Side-chain substitutions in a minibinder against a Periweissella exonuclease domain-containing protein

The target is an exonuclease domain-containing protein from Periweissella, or possibly one domain of it.

Target sequence: MLDFVALDFEFGLHMNDRISIVEIGMQKVVGGKLVDNWQTLVNPESKLDGYASDNIHHIYASDVLFAPTFATIWPQIIAFVGDLPLVVHGVKNEQHAIITNCHFYDLPLQAFKYIDTLTLAKKLLPDLPKYNVNYLADYFKLPMTADHAALDDAQLTAQVLVAMQTKYGTDVISKIIK

Starting binder sequence: DDFDNLTPEERRENRRKIKAMHARLKAIGDELKAQGFTVLFMVQRVRGEKGRRLIKVEVYADGVLVDVLIAPAATPGD

Here is the predicted structure of the unmutated complex.
């Protein structure tokens, strides 16, 4: 089975071409097993999106005041991921957030290898009515939590990719990723 | 019986205690940094306790984790 790190962000306000980050969750998978994880709230050093705070992630200014910035955690992200591919469900926003926050803080970009489970699901299961991670988790009969924290979503994404490899075989998945 | 039923005076006292604890943790962190440790402050959700947060402080010597401090963070609105 593929070894990887699943990642999810929760976002703050998108302003001046930067997508600010308010939470990160990462789940490492080795040999098809969830082995290690890493999570924190993040101080976005910008205004929060009040709609997202109230309706999506429930993170407010008081929560992030003492949280580390993206600049502080960037070395920890690099170290946790190592040489493993990053797995994201719908990769565009996470890639853009990494790029624009690295630019904002004058940090070196890292050449991560990405796997997009949204793209995989559409190729493997073309007839589904929905492709969000919760629908796919239900399709594969995976346990879900009600909390919807960044780590919970990263863990769910990880389990979806493990389930896809179990159902279709790792060789099939690897050929699609190429 | 639960945390959300506190009086206004109790809420003020809890916020004061939490602020004092955060100031103490920052001072400890600054002293440890001055001694040559790497100190990482993190804020995490408390699983199963909606709205609750904790502060986790990791202390490293030469890249090796040598201590972890945990304290409550301020409770946000609903």

All structures and binding outcomes here are computational estimates, and none has been measured.

1. The first mutant has leucine in place of Lys26 and threonine in place of Val43. Lys26, in the binder's helix, makes no stable contact, whereas Val43, on its first strand, forms backbone hydrogen bonds with target Thr40 and Leu41 and rests against Leu41, Phe66 and Ala67. Calculations indicate that the pair strongly disfavors complex formation relative to the starting design, which remains the current lead. No reliable pose emerges. A hydroxyl may suit this nonpolar patch poorly, though either substitution could be responsible.

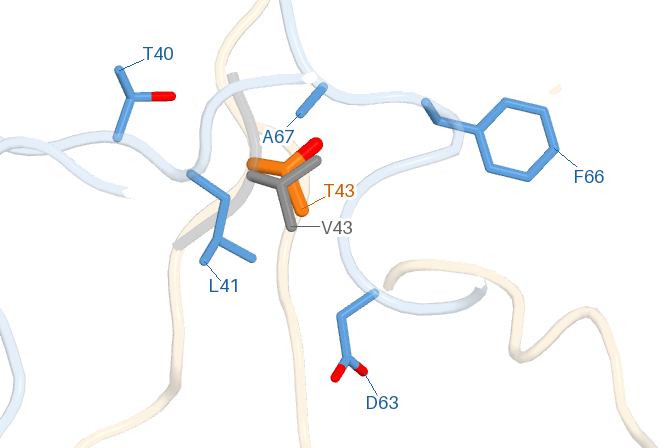
Threonine (orange) in place of Val43 (gray), with target residues in blue, including Thr40, Leu41, Phe66 and Ala67. Each close-up shows one of several predicted models, with close polar atoms joined by dashes; the text goes by what most predictions agree on, which may be fewer bonds.

2. Tyrosine in place of His22, a helix residue lying against target Phe66, accompanies alanine in place of Val43, beside target Leu41. The predicted grip on the target loosens, and the binder cannot be placed with confidence. Alanine may underfill the nonpolar patch, or tyrosine may crowd it.

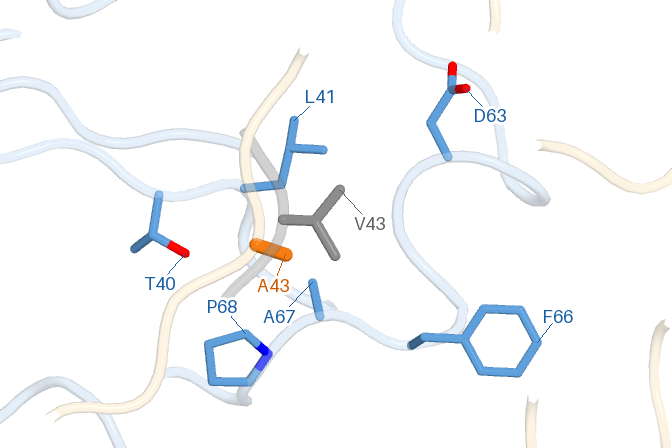
Alanine in place of Val43, with target Leu41, Phe66, Ala67 and Pro68.

3. Histidine in place of Tyr60 alters a second-strand residue that only grazes target Gln76. If tested, this mutant is expected to come out about level with the current lead, which is retained. His60 makes no lasting contact, suggesting that this position contributes little.

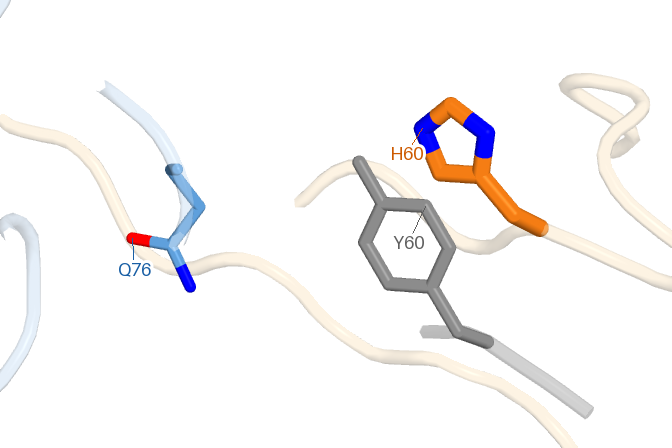
Histidine in place of Tyr60, with target Gln76.

4. Glutamate in place of Arg47 reverses the charge of a first-strand residue salt-bridged to target Asp152. The mutant's predicted class is affinity-reducing, and it is set aside. Its pose is uncertain, but exchanging attraction for repulsion between two carboxylates is a plausible cause.

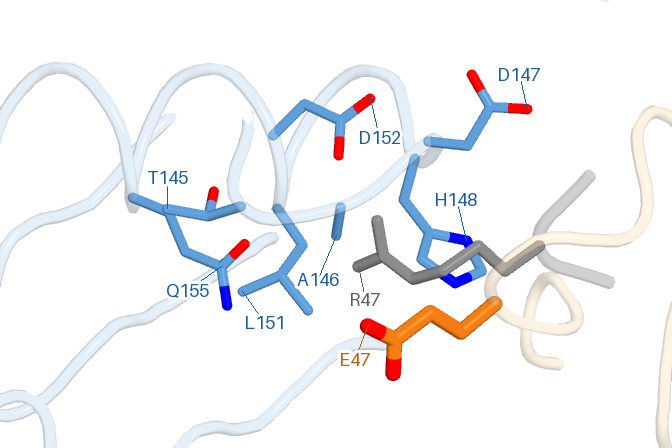
Glutamate in place of Arg47, with target Asp147, His148 and Asp152.

5. Threonine in place of Val43, at the target's Leu41 patch, now comes with glycine in place of Pro76, a loop residue touching target Asp63. After these substitutions, the computed affinity is lower than the current lead's, and no dependable pose is found. Threonine's polarity is again a suspect, although glycine could also make the loop too mobile.

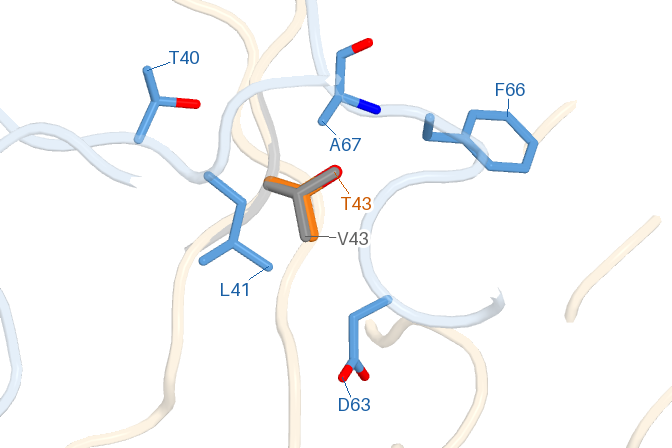
Threonine in place of Val43, with target Leu41, Asp63 and Phe66.

6. Aspartate in place of His22 and leucine in place of Val43 change two residues that both touch target Phe66. Calculations indicate that the pair favors complex formation, and this mutant becomes the current lead. In a shifted pose, Asp22 hydrogen-bonds to target Thr69 and Thr72, while Leu43 keeps the backbone bonds and the packing against target Leu41 and Ala67. Binder Asp1 and Phe3 reach target Ser62, and Phe3 also meets target Leu65, but binder Arg53 loses its bonds to target His58 and Asp63. A carboxylate is a good acceptor for threonine hydroxyls, which may explain the gain, though neither substitution is tested alone.

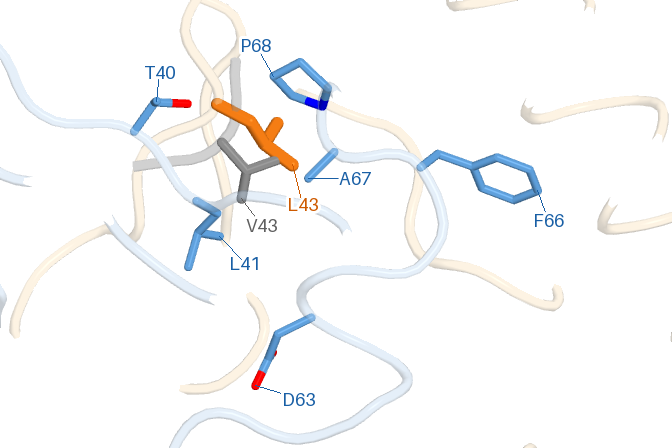
Leucine in place of Val43, with target Thr40, Leu41, Ala67 and Pro68.

7. This mutant has phenylalanine in place of Arg45 and lysine in place of Gly51. On the first strand, Arg45 forms a salt bridge with target Glu23, bonds to the backbone of His57 and leans on Leu41 and Ile59; on the second, Gly51 skims target Asp63. The modelled grip loosens sharply, leaving no trustworthy pose. Phenylalanine cannot reproduce arginine's polar bonds, and lysine may strain a backbone suited to glycine.

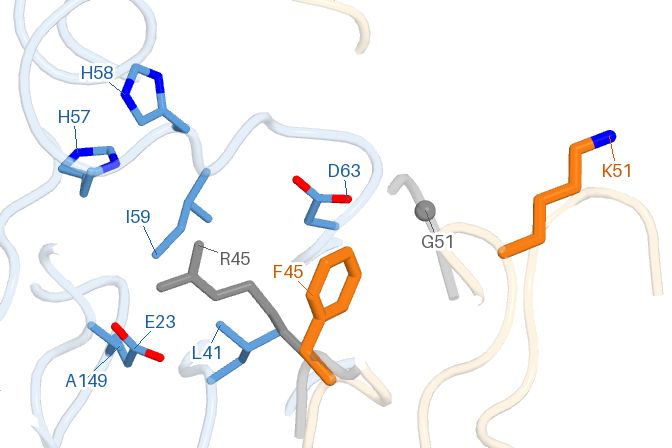
Phenylalanine in place of Arg45 and lysine in place of Gly51, with target Glu23, His57, Ile59 and Asp63.

8. Asparagine in place of Gln44 shortens a first-strand side chain that hydrogen-bonds to the backbone of target Gln39. If tested, the mutant is predicted to fall far behind the current lead. Its placement is unresolved. The shorter amide may fail to reach a bond that matters in this particular sequence.

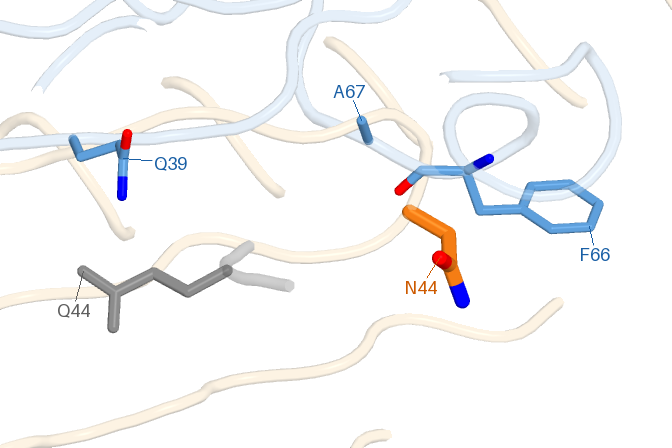
Asparagine in place of Gln44, laid onto the earlier pose, with target Gln39, Phe66 and Ala67.

9. Valine in place of Leu43, which contacts target Leu41 and Ala67, is combined with asparagine in place of Gln44, the partner of target Gln39. The predicted class is strongly affinity-enhancing, and both substitutions pass into the current lead. Val43 keeps leucine's contacts and adds target Pro68, while Asn44 only brushes target Gln39 and Leu41. Binder Ile18, Asp22 and Leu25 gain contacts with target Leu65, the Thr69 backbone and Pro68, respectively, as a few others lapse. Only valine distinguishes this mutant from the previous one, so it is much preferred to leucine alongside Asn44. Its compact, strand-favoring shape may seat the binder well enough to make the glutamine bond dispensable.

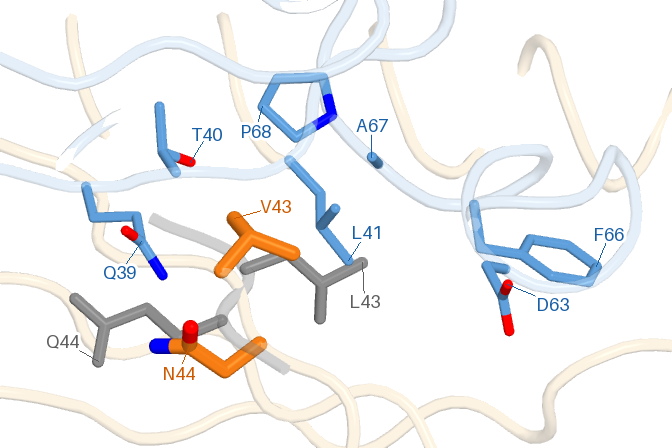
Valine in place of Leu43 and asparagine in place of Gln44, with target Gln39, Leu41, Ala67 and Pro68.

10. The first strand receives phenylalanine in place of Leu40 and aspartate in place of Phe41. Leu40 touches target Trp38, while Phe41 bonds through its backbone to target Trp38 and Gln76 and nestles among Pro68, Ile73 and Gln76. Afterward, the predicted affinity is much lower, with no credible pose. Burying a charge where the ring sat is probably costly, though added bulk at position 40 may contribute.

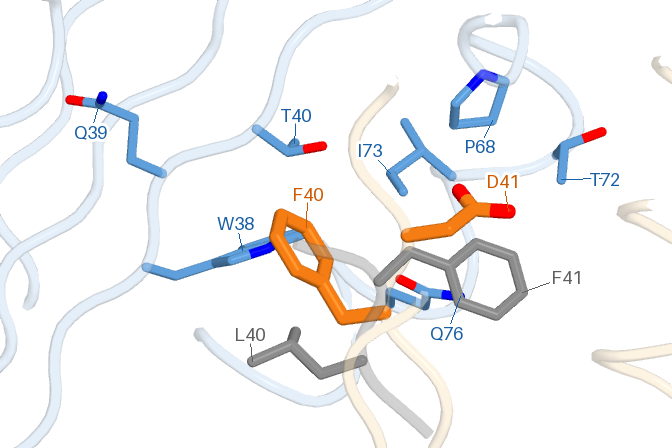
Phenylalanine in place of Leu40 and aspartate in place of Phe41, laid onto the earlier pose, with target Trp38, Pro68, Ile73 and Gln76.

11. Tyrosine in place of Ile18 enlarges a helix residue packed against target Leu65 and Phe66. Calculations indicate that it strongly disfavors complex formation. New contacts cannot be assigned, but the long, polar-tipped ring may not fit where isoleucine does.

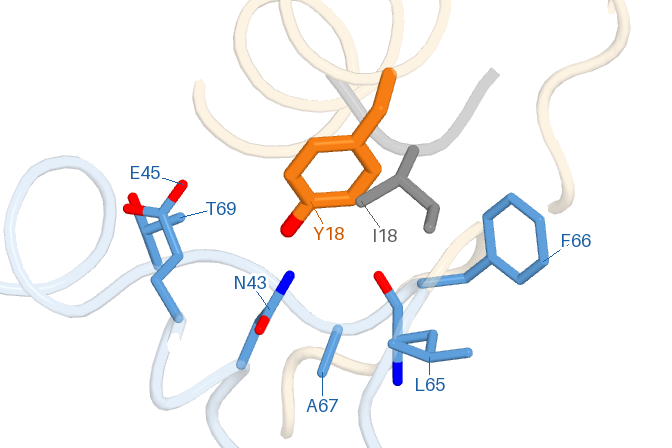
Tyrosine in place of Ile18, laid onto the earlier pose, with target Leu65 and Phe66.

12. Alanine in place of Met21 and isoleucine in place of Leu25 alter helix residues touching target Phe66 and Pro68, respectively. The predicted grip neither tightens nor loosens appreciably, so the current lead stands. The binder adopts a different pose, in which Ala21 has no persistent partner and Ile25 meets target Phe66, perhaps compensating for the missing methionine.

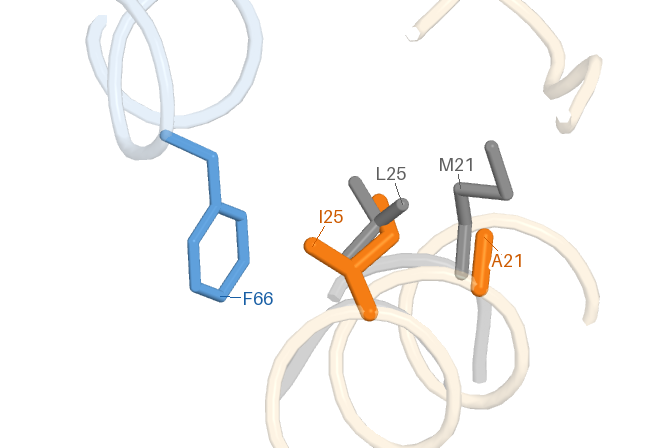
Alanine in place of Met21 and isoleucine in place of Leu25, with target Phe66 and the old binder laid onto the new pose.

13. Leucine in place of Phe3, a loop residue resting on target Leu65, is paired with methionine in place of Lys26, which just reaches target Thr72. If tested, this mutant is expected to trail the current lead by a wide margin. No pose is well supported. The aromatic ring may help secure the binder's N-terminus, but the two effects cannot be separated.

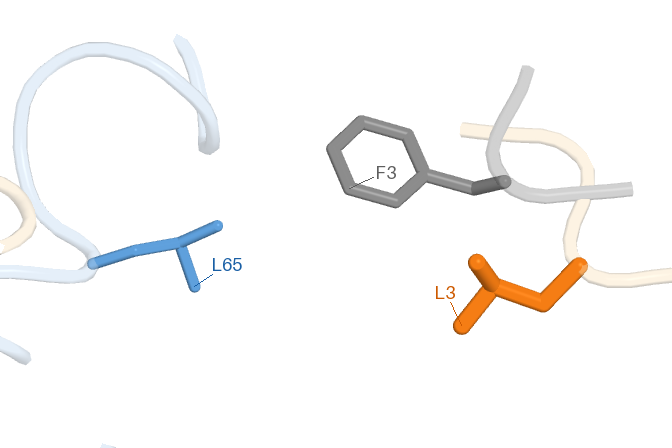
Leucine in place of Phe3, laid onto the earlier pose, with target Leu65.

14. Glycine in place of Phe41 removes the ring lying against target Pro68, Ile73 and Gln76, and threonine in place of Pro72 changes a loop residue glancing off target Phe66. The computed class is strongly affinity-reducing, and the pose is undetermined. Glycine probably leaves a cavity and destabilizes the strand, while losing proline may slacken the loop.

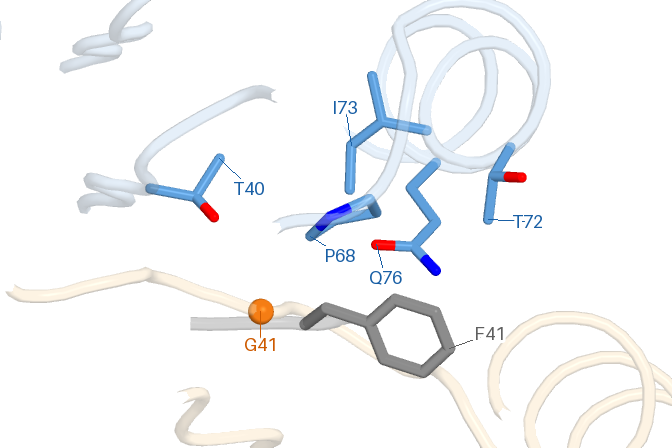
Glycine in place of Phe41, laid onto the earlier pose, with target Pro68, Ile73 and Gln76.

15. Tryptophan in place of Lys33 changes a helix residue in marginal contact with target Pro75. After this substitution, the predicted affinity is higher, and the mutant becomes the current lead. Trp33 lies across target Pro75, Gln76 and Ala79; elsewhere, binder Pro72 settles against target Phe66 and binder Val43 leaves target Ala67. The broad indole likely buries a stretch of target helix that lysine left exposed.

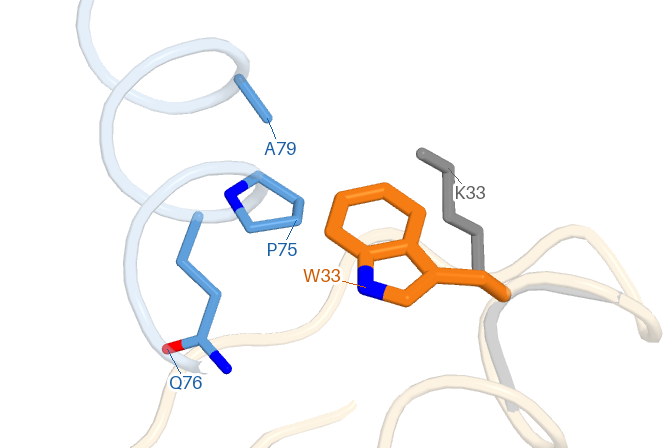
Tryptophan in place of Lys33, with target Pro75, Gln76 and Ala79.

16. Leucine in place of Phe3 is combined with tryptophan in place of Phe41. Phe3 touches target Ser62 and Leu65, and Phe41 sits against target Pro68, Ile73 and Gln76. Calculations indicate that the pair strongly disfavors complex formation. Leu3 trades target Leu65 for Ala61. Trp41 trades target Pro68 and Ile73 for Thr72 and loses a backbone bond to Thr40. Binder Ala74 gains target Ser62, but binder Trp33, Ile55 and Pro72 lose target Pro75, Ala67 and Phe66, respectively. An oversized ring may be displacing the binder, although Leu3 could share the responsibility.

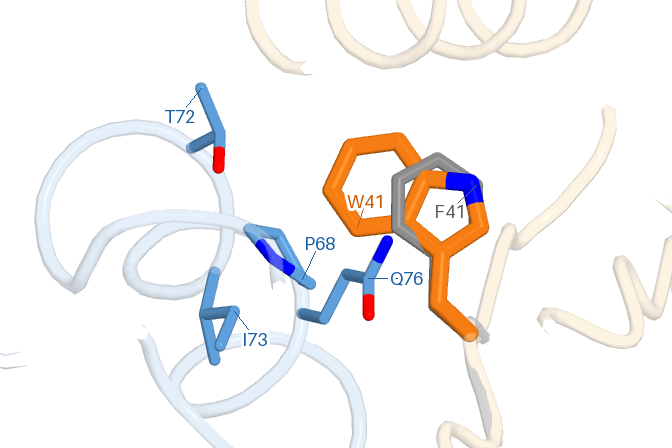
Tryptophan in place of Phe41, with target Pro68, Thr72, Ile73 and Gln76.

The best design overall is mutant 15, with aspartate in place of His22, tryptophan in place of Lys33 and asparagine in place of Gln44. Its interface is modelled with confidence, and it is predicted to bind far better than the starting design.

Final binder sequence: DDFDNLTPEERRENRRKIKAMDARLKAIGDELWAQGFTVLFMVNRVRGEKGRRLIKVEVYADGVLVDVLIAPAATPGD

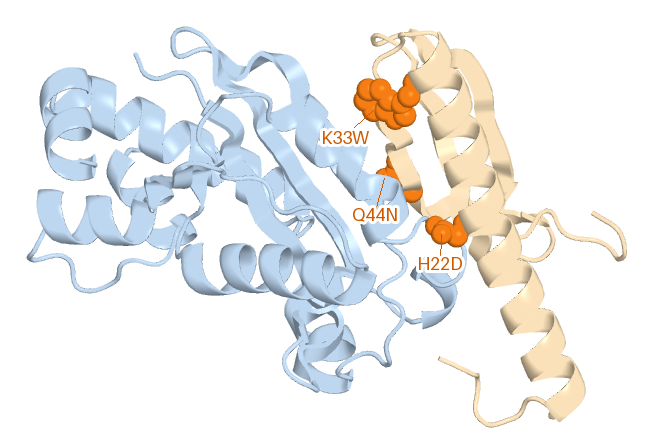
The final complex, with the target pale blue, the binder pale orange and side chains that differ from the start as orange spheres.

The predictions favor a binder whose first strand hydrogen-bonds through its backbone to target Trp38, Thr40 and Leu41, with phenylalanine at binder position 41 and valine at 43 packed around target Pro68. On the binder's helix, they favor aspartate at 22, facing target Thr69 and Thr72, and a broad aromatic at 33, covering target Pro75, Gln76 and Ala79. Nonpolar binder residues, including Phe3, Ile18 and Ile55, cover the target's Leu65 and Phe66 patch, while binder Arg45 and Arg53 pair with target Asp63.

The predictions argue against tyrosine at binder position 18, glutamate at 47 and leucine at 43 alongside Asn44. Less directly, since the evidence comes from paired substitutions, they also discourage threonine or alanine at 43, aspartate, glycine or tryptophan at 41, leucine at 3 and phenylalanine at 45.